# Reshaping a minibinder against an Aquitalea acetyltransferase

The starting design was a 76-residue minibinder aimed at a GCN5-related N-acetyltransferase from Aquitalea, whose sequence here may cover just one domain of the protein.

Target: MTIIIRPANYQDVPALTALTEEMGYPSDSQALSERLTMLLGSPDLHQLWVAEIEGEVAGWLHAFWRPLLESPAAVEIGGLAVGLRWRRRGAGRALVHVAERWARTKGATTVTLRAAIHRDEAPDFYQHQGYQLSPGQKTFRKQLGDTH

Starting binder: MKDITVEIEGNRIFSYDKDGKLLFAIVSPDEKSPLSISAPKEAVKTLEEFAKKQDPETKKKIKEAMKLIKKYEKKQ

The two are predicted to dock like this:
Amino acid sequence: MTIIIRPANYQDVPALTALTEEMGYPSDSQALSERLTMLLGSPDLHQLWVAEIEGEVAGWLHAFWRPLLESPAAVEIGGLAVGLRWRRRGAGRALVHVAERWARTKGATTVTLRAAIHRDEAPDFYQHQGYQLSPGQKTFRKQLGDTH
Amino acid sequence: MKDITVEIEGNRIFSYDKDGKLLFAIVSPDEKSPLSISAPKEAVKTLEEFAKKQDPETKKKIKEAMKLIKKYEKKQ
């Protein structure tokens, strides 16, 4: 079974919407298309790839260049989704390999990600690929509001 | 110099344009499966179907990559 990894494009929006909904982030295709436009508009900073199996979009991965003042720059995986019917076929691993190669072209020596604590399969998936669990960090959020 | 490069790493094939942007990657689900005579032919067949969906310039680049893949396969 052959997996093709390629850059995402606007024809992918219906599939990307469906896959993103499956991972627990429902949104309409218009909102997703607007976010895709932002990502595709900065290819030096953001990359979005899709995995195709038998001509169908089976998954996607978003990676971004993350320079920091206090530590070496890294590439971060912002999101990874593989359709339920395509699980255990290697699509996720294939997407991660492409992201790691892109990170090397940026001069990064690390690829990082933040996985939701309640996702049972994510830690094993990444650890089997040589990712190490780092010390925990807390995430703080503030809603800025629409009336500023 | 060619506008297209192909890199083969075990059961993985990567193709890039002259700017280093990924055109496509082909990956076997089994990391330990090497490219065999039949597997490379299936990779080319899959790329032919993929190329049909691309714009004319990208299709041309994919066809150049397929020639390089076929050349590698004849060495095996």

Every structure and outcome below comes from computation, and none from a laboratory measurement.

The binder sat along the target's first strand. On binder strand 3, A25 and V27 made backbone hydrogen bonds with target I5 and I3, pairing the two proteins edge to edge. On one side of that seam, T46 and F50 of binder helix 1 covered target T2, I4 and R6. On the other, binder strands 1 and 2 faced a target helix. There, E7 and E9 formed salt bridges with target R101, Y16 hydrogen-bonded to it and F14 lay against it, while R12 met target H97.

Each round added mutations to the best design so far, called the reference, and was judged against it.

## The binder's helices and a loop

Round 1 tried E57H in binder helix 2, where the glutamate had no lasting contact with the target. Following this mutation, the binder was predicted to bind more weakly, and the starting design remained the reference. The variant could not be placed on the target with confidence. No lost contact of E57 accounted for this, though an indirect effect on the helix was possible.

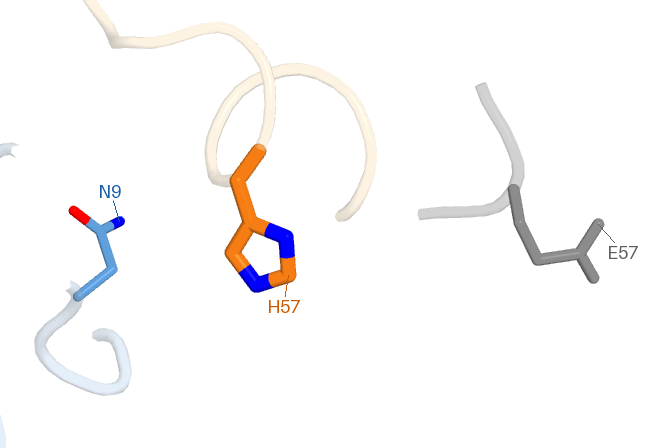
E57H near target N9, with the variant laid onto the earlier design's pose; in close-ups the old side chain is gray, the new one orange and target residues blue. The close-ups each come from a single predicted structure, whose polar contacts are dashed; a bond that most other predictions lack is treated as absent in the text.

Round 2 introduced A39N at a binder loop position that did not engage the target. Relative to the reference, A39N was predicted to bind better, and it was carried forward. The asparagine did not engage the target either, so the contacts left the gain unexplained. Asparagine often suits turns and may have helped the loop hold its shape.

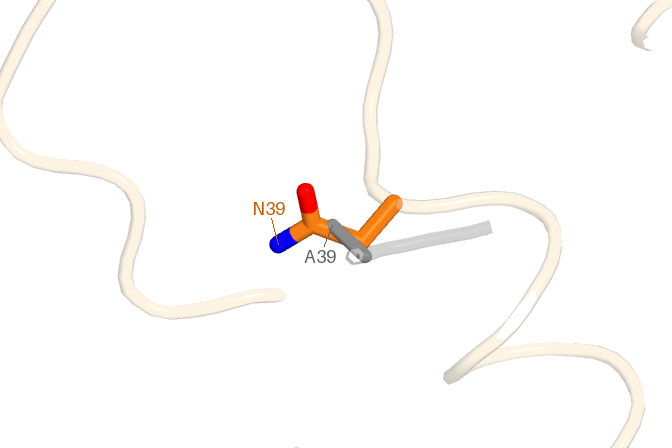
A39N, with no target residue close enough to be drawn.

In round 3, F50Q replaced the helix 1 ring that rested on target I4 and R6. The computed verdict was strongly destabilizing for binding, and F50 stayed. No reliable binding arrangement emerged. A phenyl ring can cover both an isoleucine and the hydrocarbon stem of an arginine, and a flexible, polar glutamine was probably a poor substitute.

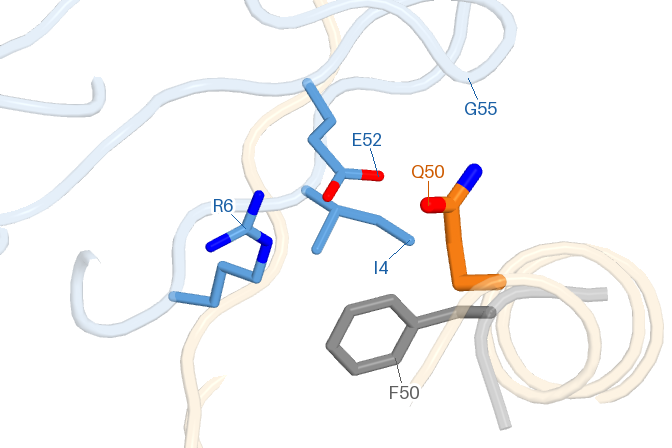
F50Q with target I4, R6, E52 and G55, the variant laid onto the earlier design's pose.

Round 4 tested E57R, reversing the charge of the helix 2 glutamate that made no steady target contact. Should the binder carry E57R, the prediction ran, its affinity would hold about steady, so the reference was unchanged. The arginine also found no partner on the target. Since a charge reversal was tolerated, the trouble with histidine was unlikely to be simply the loss of a negative charge.

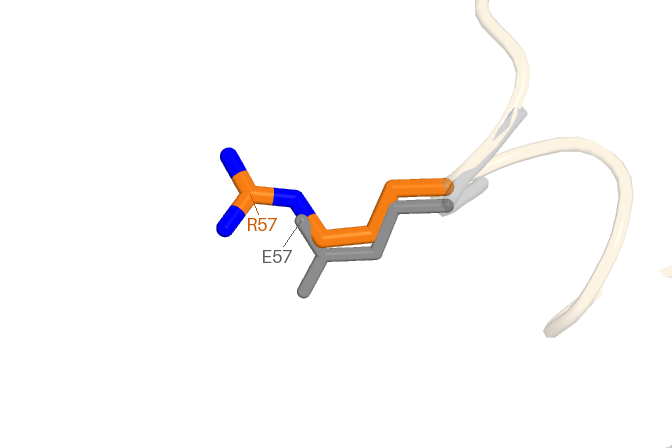
E57R, with no target residue near enough to show.

## The sheet and the patch around target R101

Round 5 made F24M on binder strand 3, where the phenylalanine only grazed target I4 and I5. With F24M, modelled binding weakened sharply, and the mutation was dropped. The variant's position on the target was uncertain. So light a contact hardly explained so large a loss, and the ring may instead have braced the pairing strand within the binder.

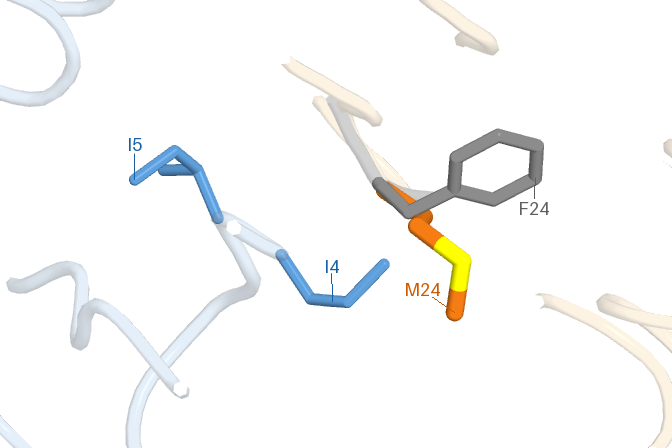
F24M beside target I4 and I5.

Round 6 combined R12L+Y16F+F50W. Binder R12 lay against target H97, close to the like charge of target R93. Y16 hydrogen-bonded to target R101, and F50 covered target I4 and R6. Following these mutations, the binder was expected to bind far more weakly, and none was kept. The complex could not be modelled confidently. Removing the tyrosine hydroxyl or crowding position 50 with a larger ring could have outweighed any relief of charge repulsion, but the effects could not be separated.

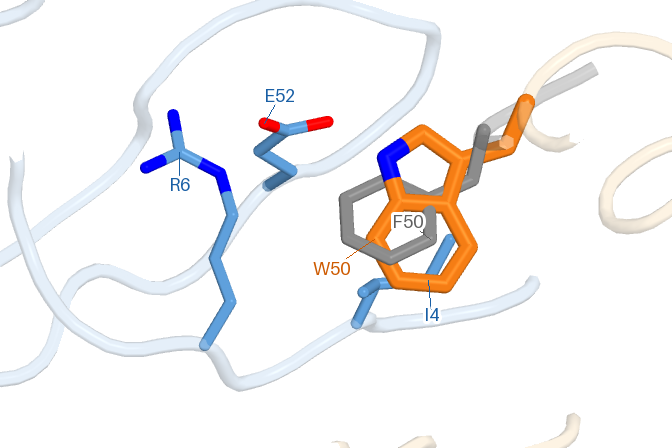
F50W, one of this round's mutations, with target I4, R6 and E52.

Round 7 tried A25V at the seam, where the binder's alanine touched target I5 and shared a backbone hydrogen bond with it. Relative to the reference, the variant probably bound worse, according to the prediction, and A25 stayed. Valine kept both interactions, but binder E9 lost its hydrogen bond to target H97, and V27 lost touch with target A94. The added bulk may have nudged the sheet away from the target helix.

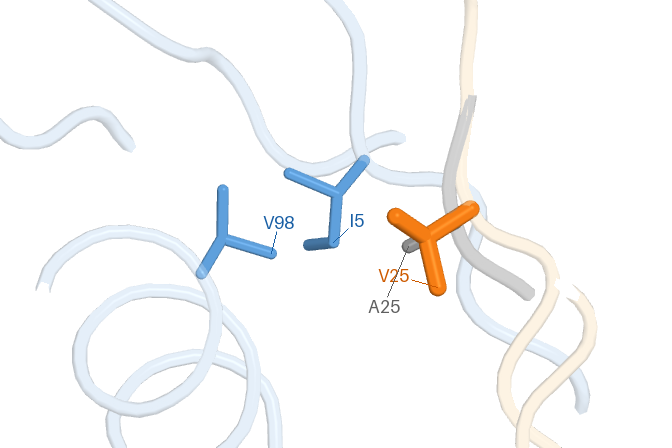
A25V with target I5 and V98.

In round 8, E7Y replaced a strand 1 glutamate that formed a salt bridge with target R101. The mutation was predicted to be highly destabilizing for binding and was set aside. No trustworthy pose was found for it. Tyrosine can hydrogen-bond or stack with arginine, but it lacks the negative charge that this position probably needed.

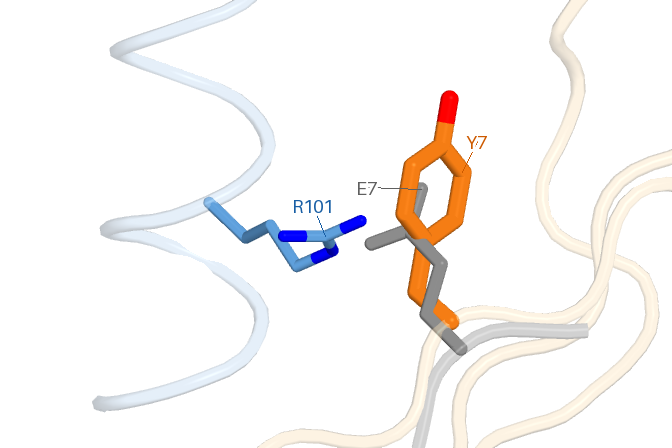
E7Y next to target R101.

Round 9 made E9A on the same binder strand, where the glutamate hydrogen-bonded to target H97 and formed a salt bridge with target R101. Were the binder to carry E9A, its computed affinity would fall steeply, so E9 was retained. The variant had no dependable placement. A methyl group can make neither polar interaction, and this result, alongside E7Y, suggested that one glutamate could not cover for the other.

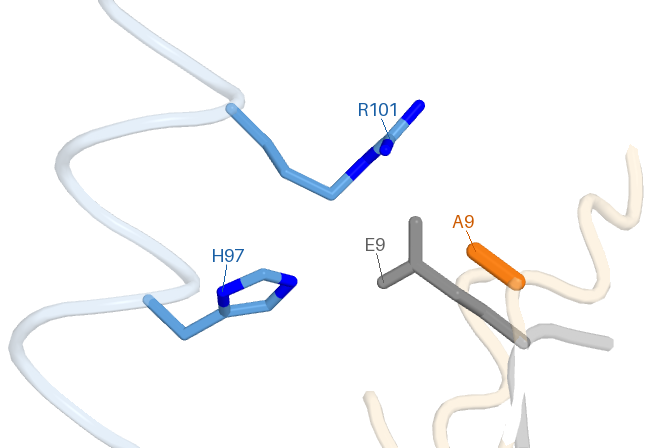
E9A with target H97 and R101.

## The seam and its flanks

Round 10 combined I26V+A43L+K75Q. Binder I26, on strand 3, rested against target I4, while A43 in helix 1 and K75 in helix 2 had no regular target contacts. With these mutations, predicted binding improved, and all three entered the reference. The smaller V26 only brushed target T2, I3 and I4, and L43 and Q75 made no steady contact. An easier fit at the seam or better packing within the binder might have helped, but no single mutation could be credited.

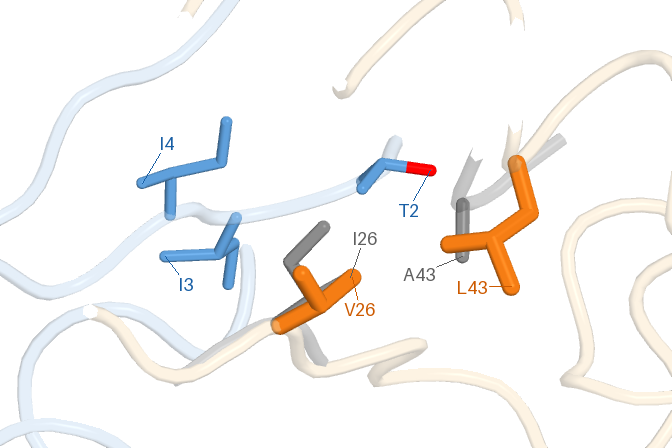
I26V and A43L with target T2, I3 and I4.

Round 11 tried F14R+L35I+K53R. Binder F14 lay against target H97 and R101, the loop residue L35 had no stable target contact, and K53 in helix 1 hydrogen-bonded to the backbone of target G55. Following the three mutations, the binder bound more weakly in the prediction, and the reference stood.

R53 made a salt bridge with target E52, R12 gained a hydrogen bond to target H97, and I35 remained out of contact. However, R14 brought a positive charge against target R101, which lost its salt bridge with binder E9 and its hydrogen bond with Y16. Repulsion at this site was a plausible cause, although F14R was never tested alone.

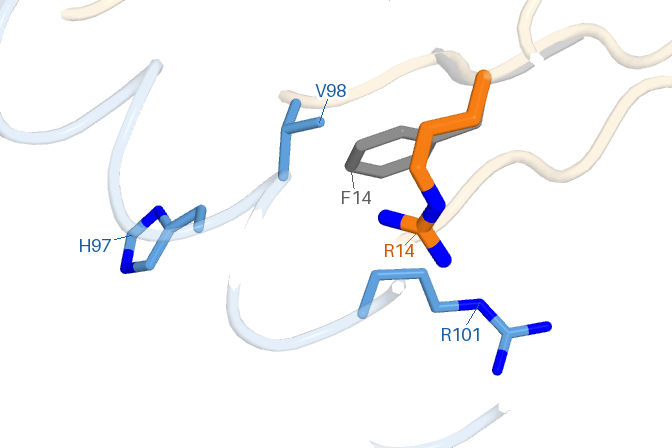
F14R with target H97, V98 and R101.

Round 12 introduced V44I in binder helix 1, at a position with no persistent target contact. Relative to the reference, V44I was expected to bind about the same, and it was not adopted. Isoleucine likewise stayed clear of the target, so its extra carbon apparently had little bearing on the interface.

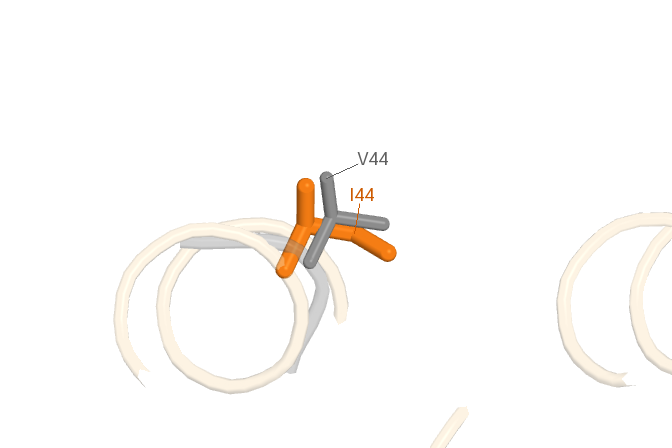
V44I, with no target residue within drawing distance.

Round 13 combined Y16F+L23T+V27T. Binder Y16 hydrogen-bonded to target R101, and L23 on strand 3 skimmed target R6 and P7. V27 paired with the backbone of target I3 and touched target A94. The modelled verdict was severely destabilizing for binding, and all three were discarded. The binding geometry was left uncertain. The threonines made the pairing strand more polar, while Y16F removed a hydrogen-bonding group. Y16F had now appeared in two much poorer variants, but always with other mutations, so its own cost stayed unknown.

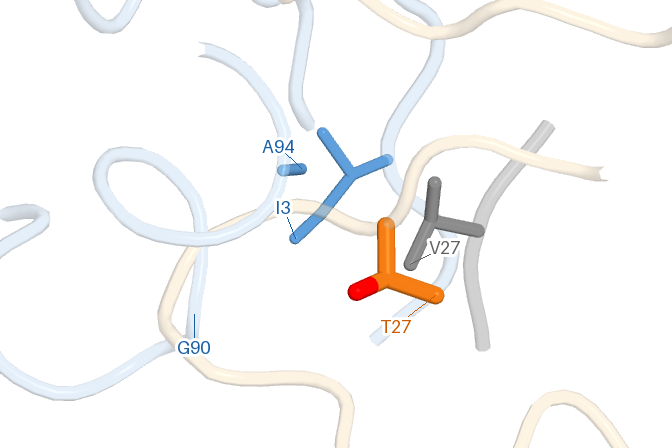
V27T with target I3, G90 and A94, the variant laid onto the earlier design's pose.

In round 14, F50I changed the binder ring covering target I4 and R6 to a branched aliphatic side chain. Should the binder carry F50I, its affinity was predicted to drop greatly, so phenylalanine stayed. I50 still reached target I4 but no longer R6. Binder V26 settled against target I4, while T46 lost contact with target T2. With glutamine and isoleucine both faring badly, hydrophobicity alone seemed insufficient, and the reach and flat face of the phenyl ring probably mattered.

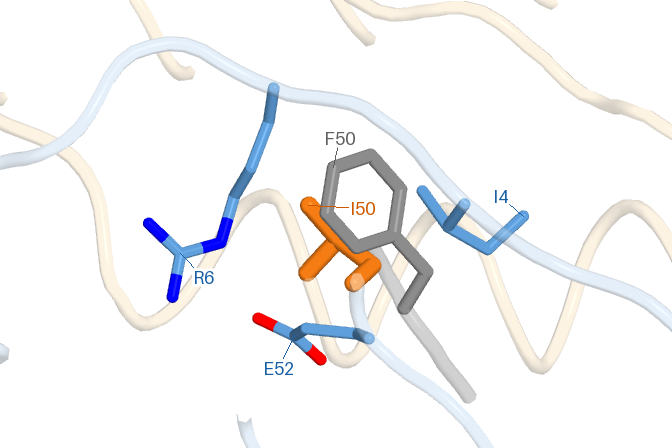
F50I with target I4, R6 and E52.

## Helix 2 and the pairing strand

Round 15 tried K60M in binder helix 2, where the lysine made no sustained contact with the target. With K60M, computed binding improved, and the variant became the reference. Methionine made no such contact either, leaving no direct explanation. This uncharged, helix-friendly residue may have steadied the binder's own fold.

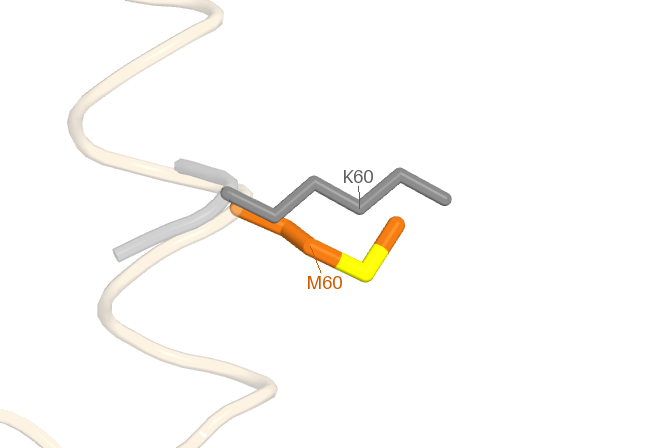
K60M, with no target residue close enough to appear.

Round 16 made K61A at the neighbouring binder lysine, which also lacked a steady target contact. Following K61A, the binder was predicted to bind more weakly, and K61 was kept. Alanine did not engage the target, but binder T46 lost its contact with target I4, hinting at a shift passed from one helix to the other. Removing lysines from helix 2 was evidently no general recipe.

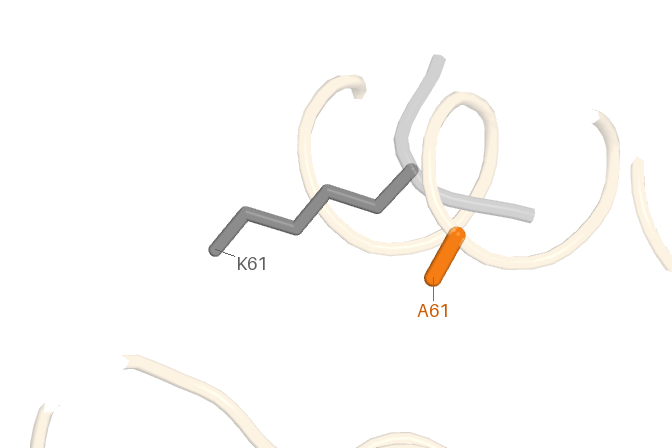
K61A, with the old binder laid onto the new pose and no target residue close enough to be drawn.

Round 17 combined E9Q+A25M+V27Y. Binder E9 held target H97 by a hydrogen bond and target R101 by a salt bridge. A25 and V27 touched target I5 and I3, respectively, and paired with their backbones. Relative to the reference, the combination was modelled as binding worse, and it was not carried forward.

The backbone pairing survived and the larger side chains reached further, M25 to target A94 and V98, and Y27 to target G90 and A94. Binder P29 shifted from target M1 to I3. Q9, however, kept only a hydrogen bond to target R101. The lost charge or extra bulk at the seam could each have been responsible, in keeping with E9A and A25V.

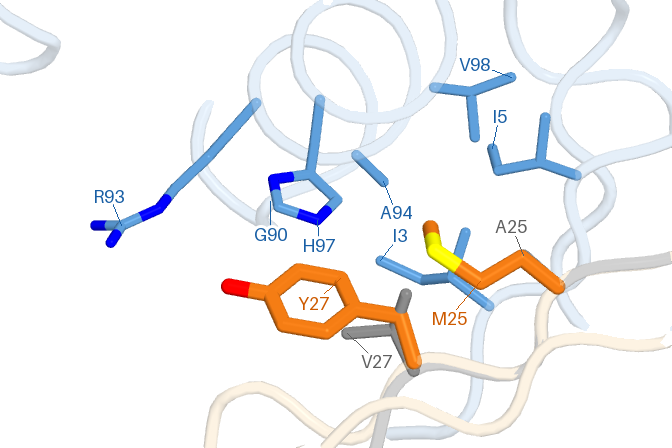
V27Y and A25M with target I3, I5, G90, R93, A94, H97 and V98.

Round 18 tested V26L, enlarging the binder valine that lightly touched target T2, I3 and I4. The predicted verdict was destabilizing for binding, and V26 remained. Leucine pressed more fully against target T2 and I4, so closer contact did not mean a better design. Valine and the original isoleucine both branch at the beta carbon, which favors strands, and leucine may have supported the seam less well.

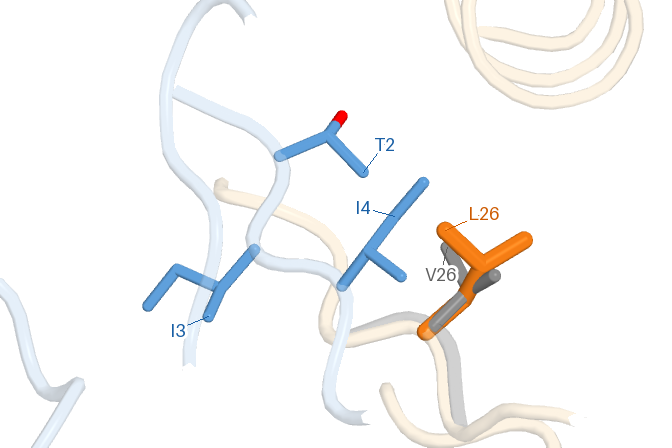
V26L with target T2, I3 and I4.

Round 19 applied E57H to the current reference, in which that helix 2 glutamate still had no steady target contact. Were this binder to carry E57H, its expected affinity would fall a long way, so the mutation was left out. Histidine made no lasting target contact, and binder K21 lost touch with target P7. Histidine had now fared poorly in two backgrounds while arginine had been neutral. Its weaker preference for helices was one possible reason, though the contacts did not settle the matter.

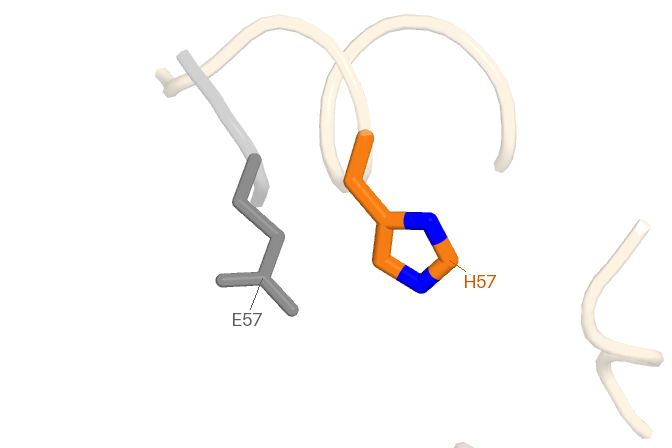
E57H, with no target residue near enough to be drawn.

## What this target wants

The best design was the reference from round 15, carrying I26V+A39N+A43L+K60M+K75Q. It was predicted to bind far better than the start, with a confidently modelled interface.

Final binder: MKDITVEIEGNRIFSYDKDGKLLFAVVSPDEKSPLSISNPKELVKTLEEFAKKQDPETKMKIKEAMKLIKKYEKQQ

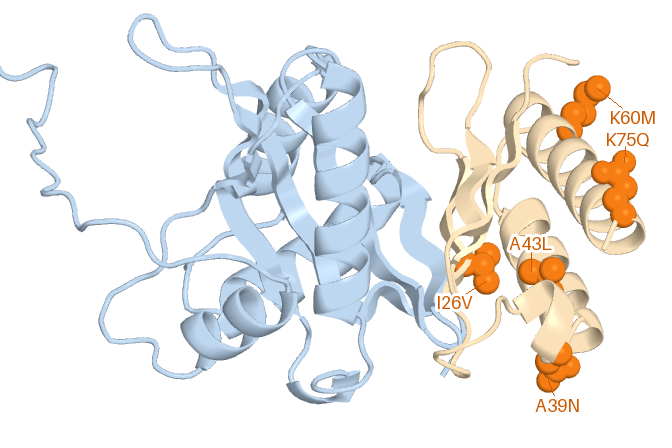
The whole final complex, with the target pale blue, the binder pale orange and side chains that differ from the start as orange spheres.

The predictions favored a binder strand paired with target I3 and I5, with a small alanine at binder position 25, a beta-branched residue at 26 and valine retained at 27. They also favored phenylalanine at 24, despite its light contact, and at 50, where the ring spanned target I4 and R6. Around target R101, they favored glutamates at binder positions 7 and 9. F14 and Y16 completed that patch, though they were only ever changed in combinations.

The computed results argued against removing either glutamate, replacing F50, adding bulk at position 25 or putting histidine at 57. More tentatively, they discouraged positive charge beside target R101 and polar residues along the pairing strand. None of the retained mutations added a firm contact of its own, so the predictions favored preserving the central interface while exploring the binder positions that support it.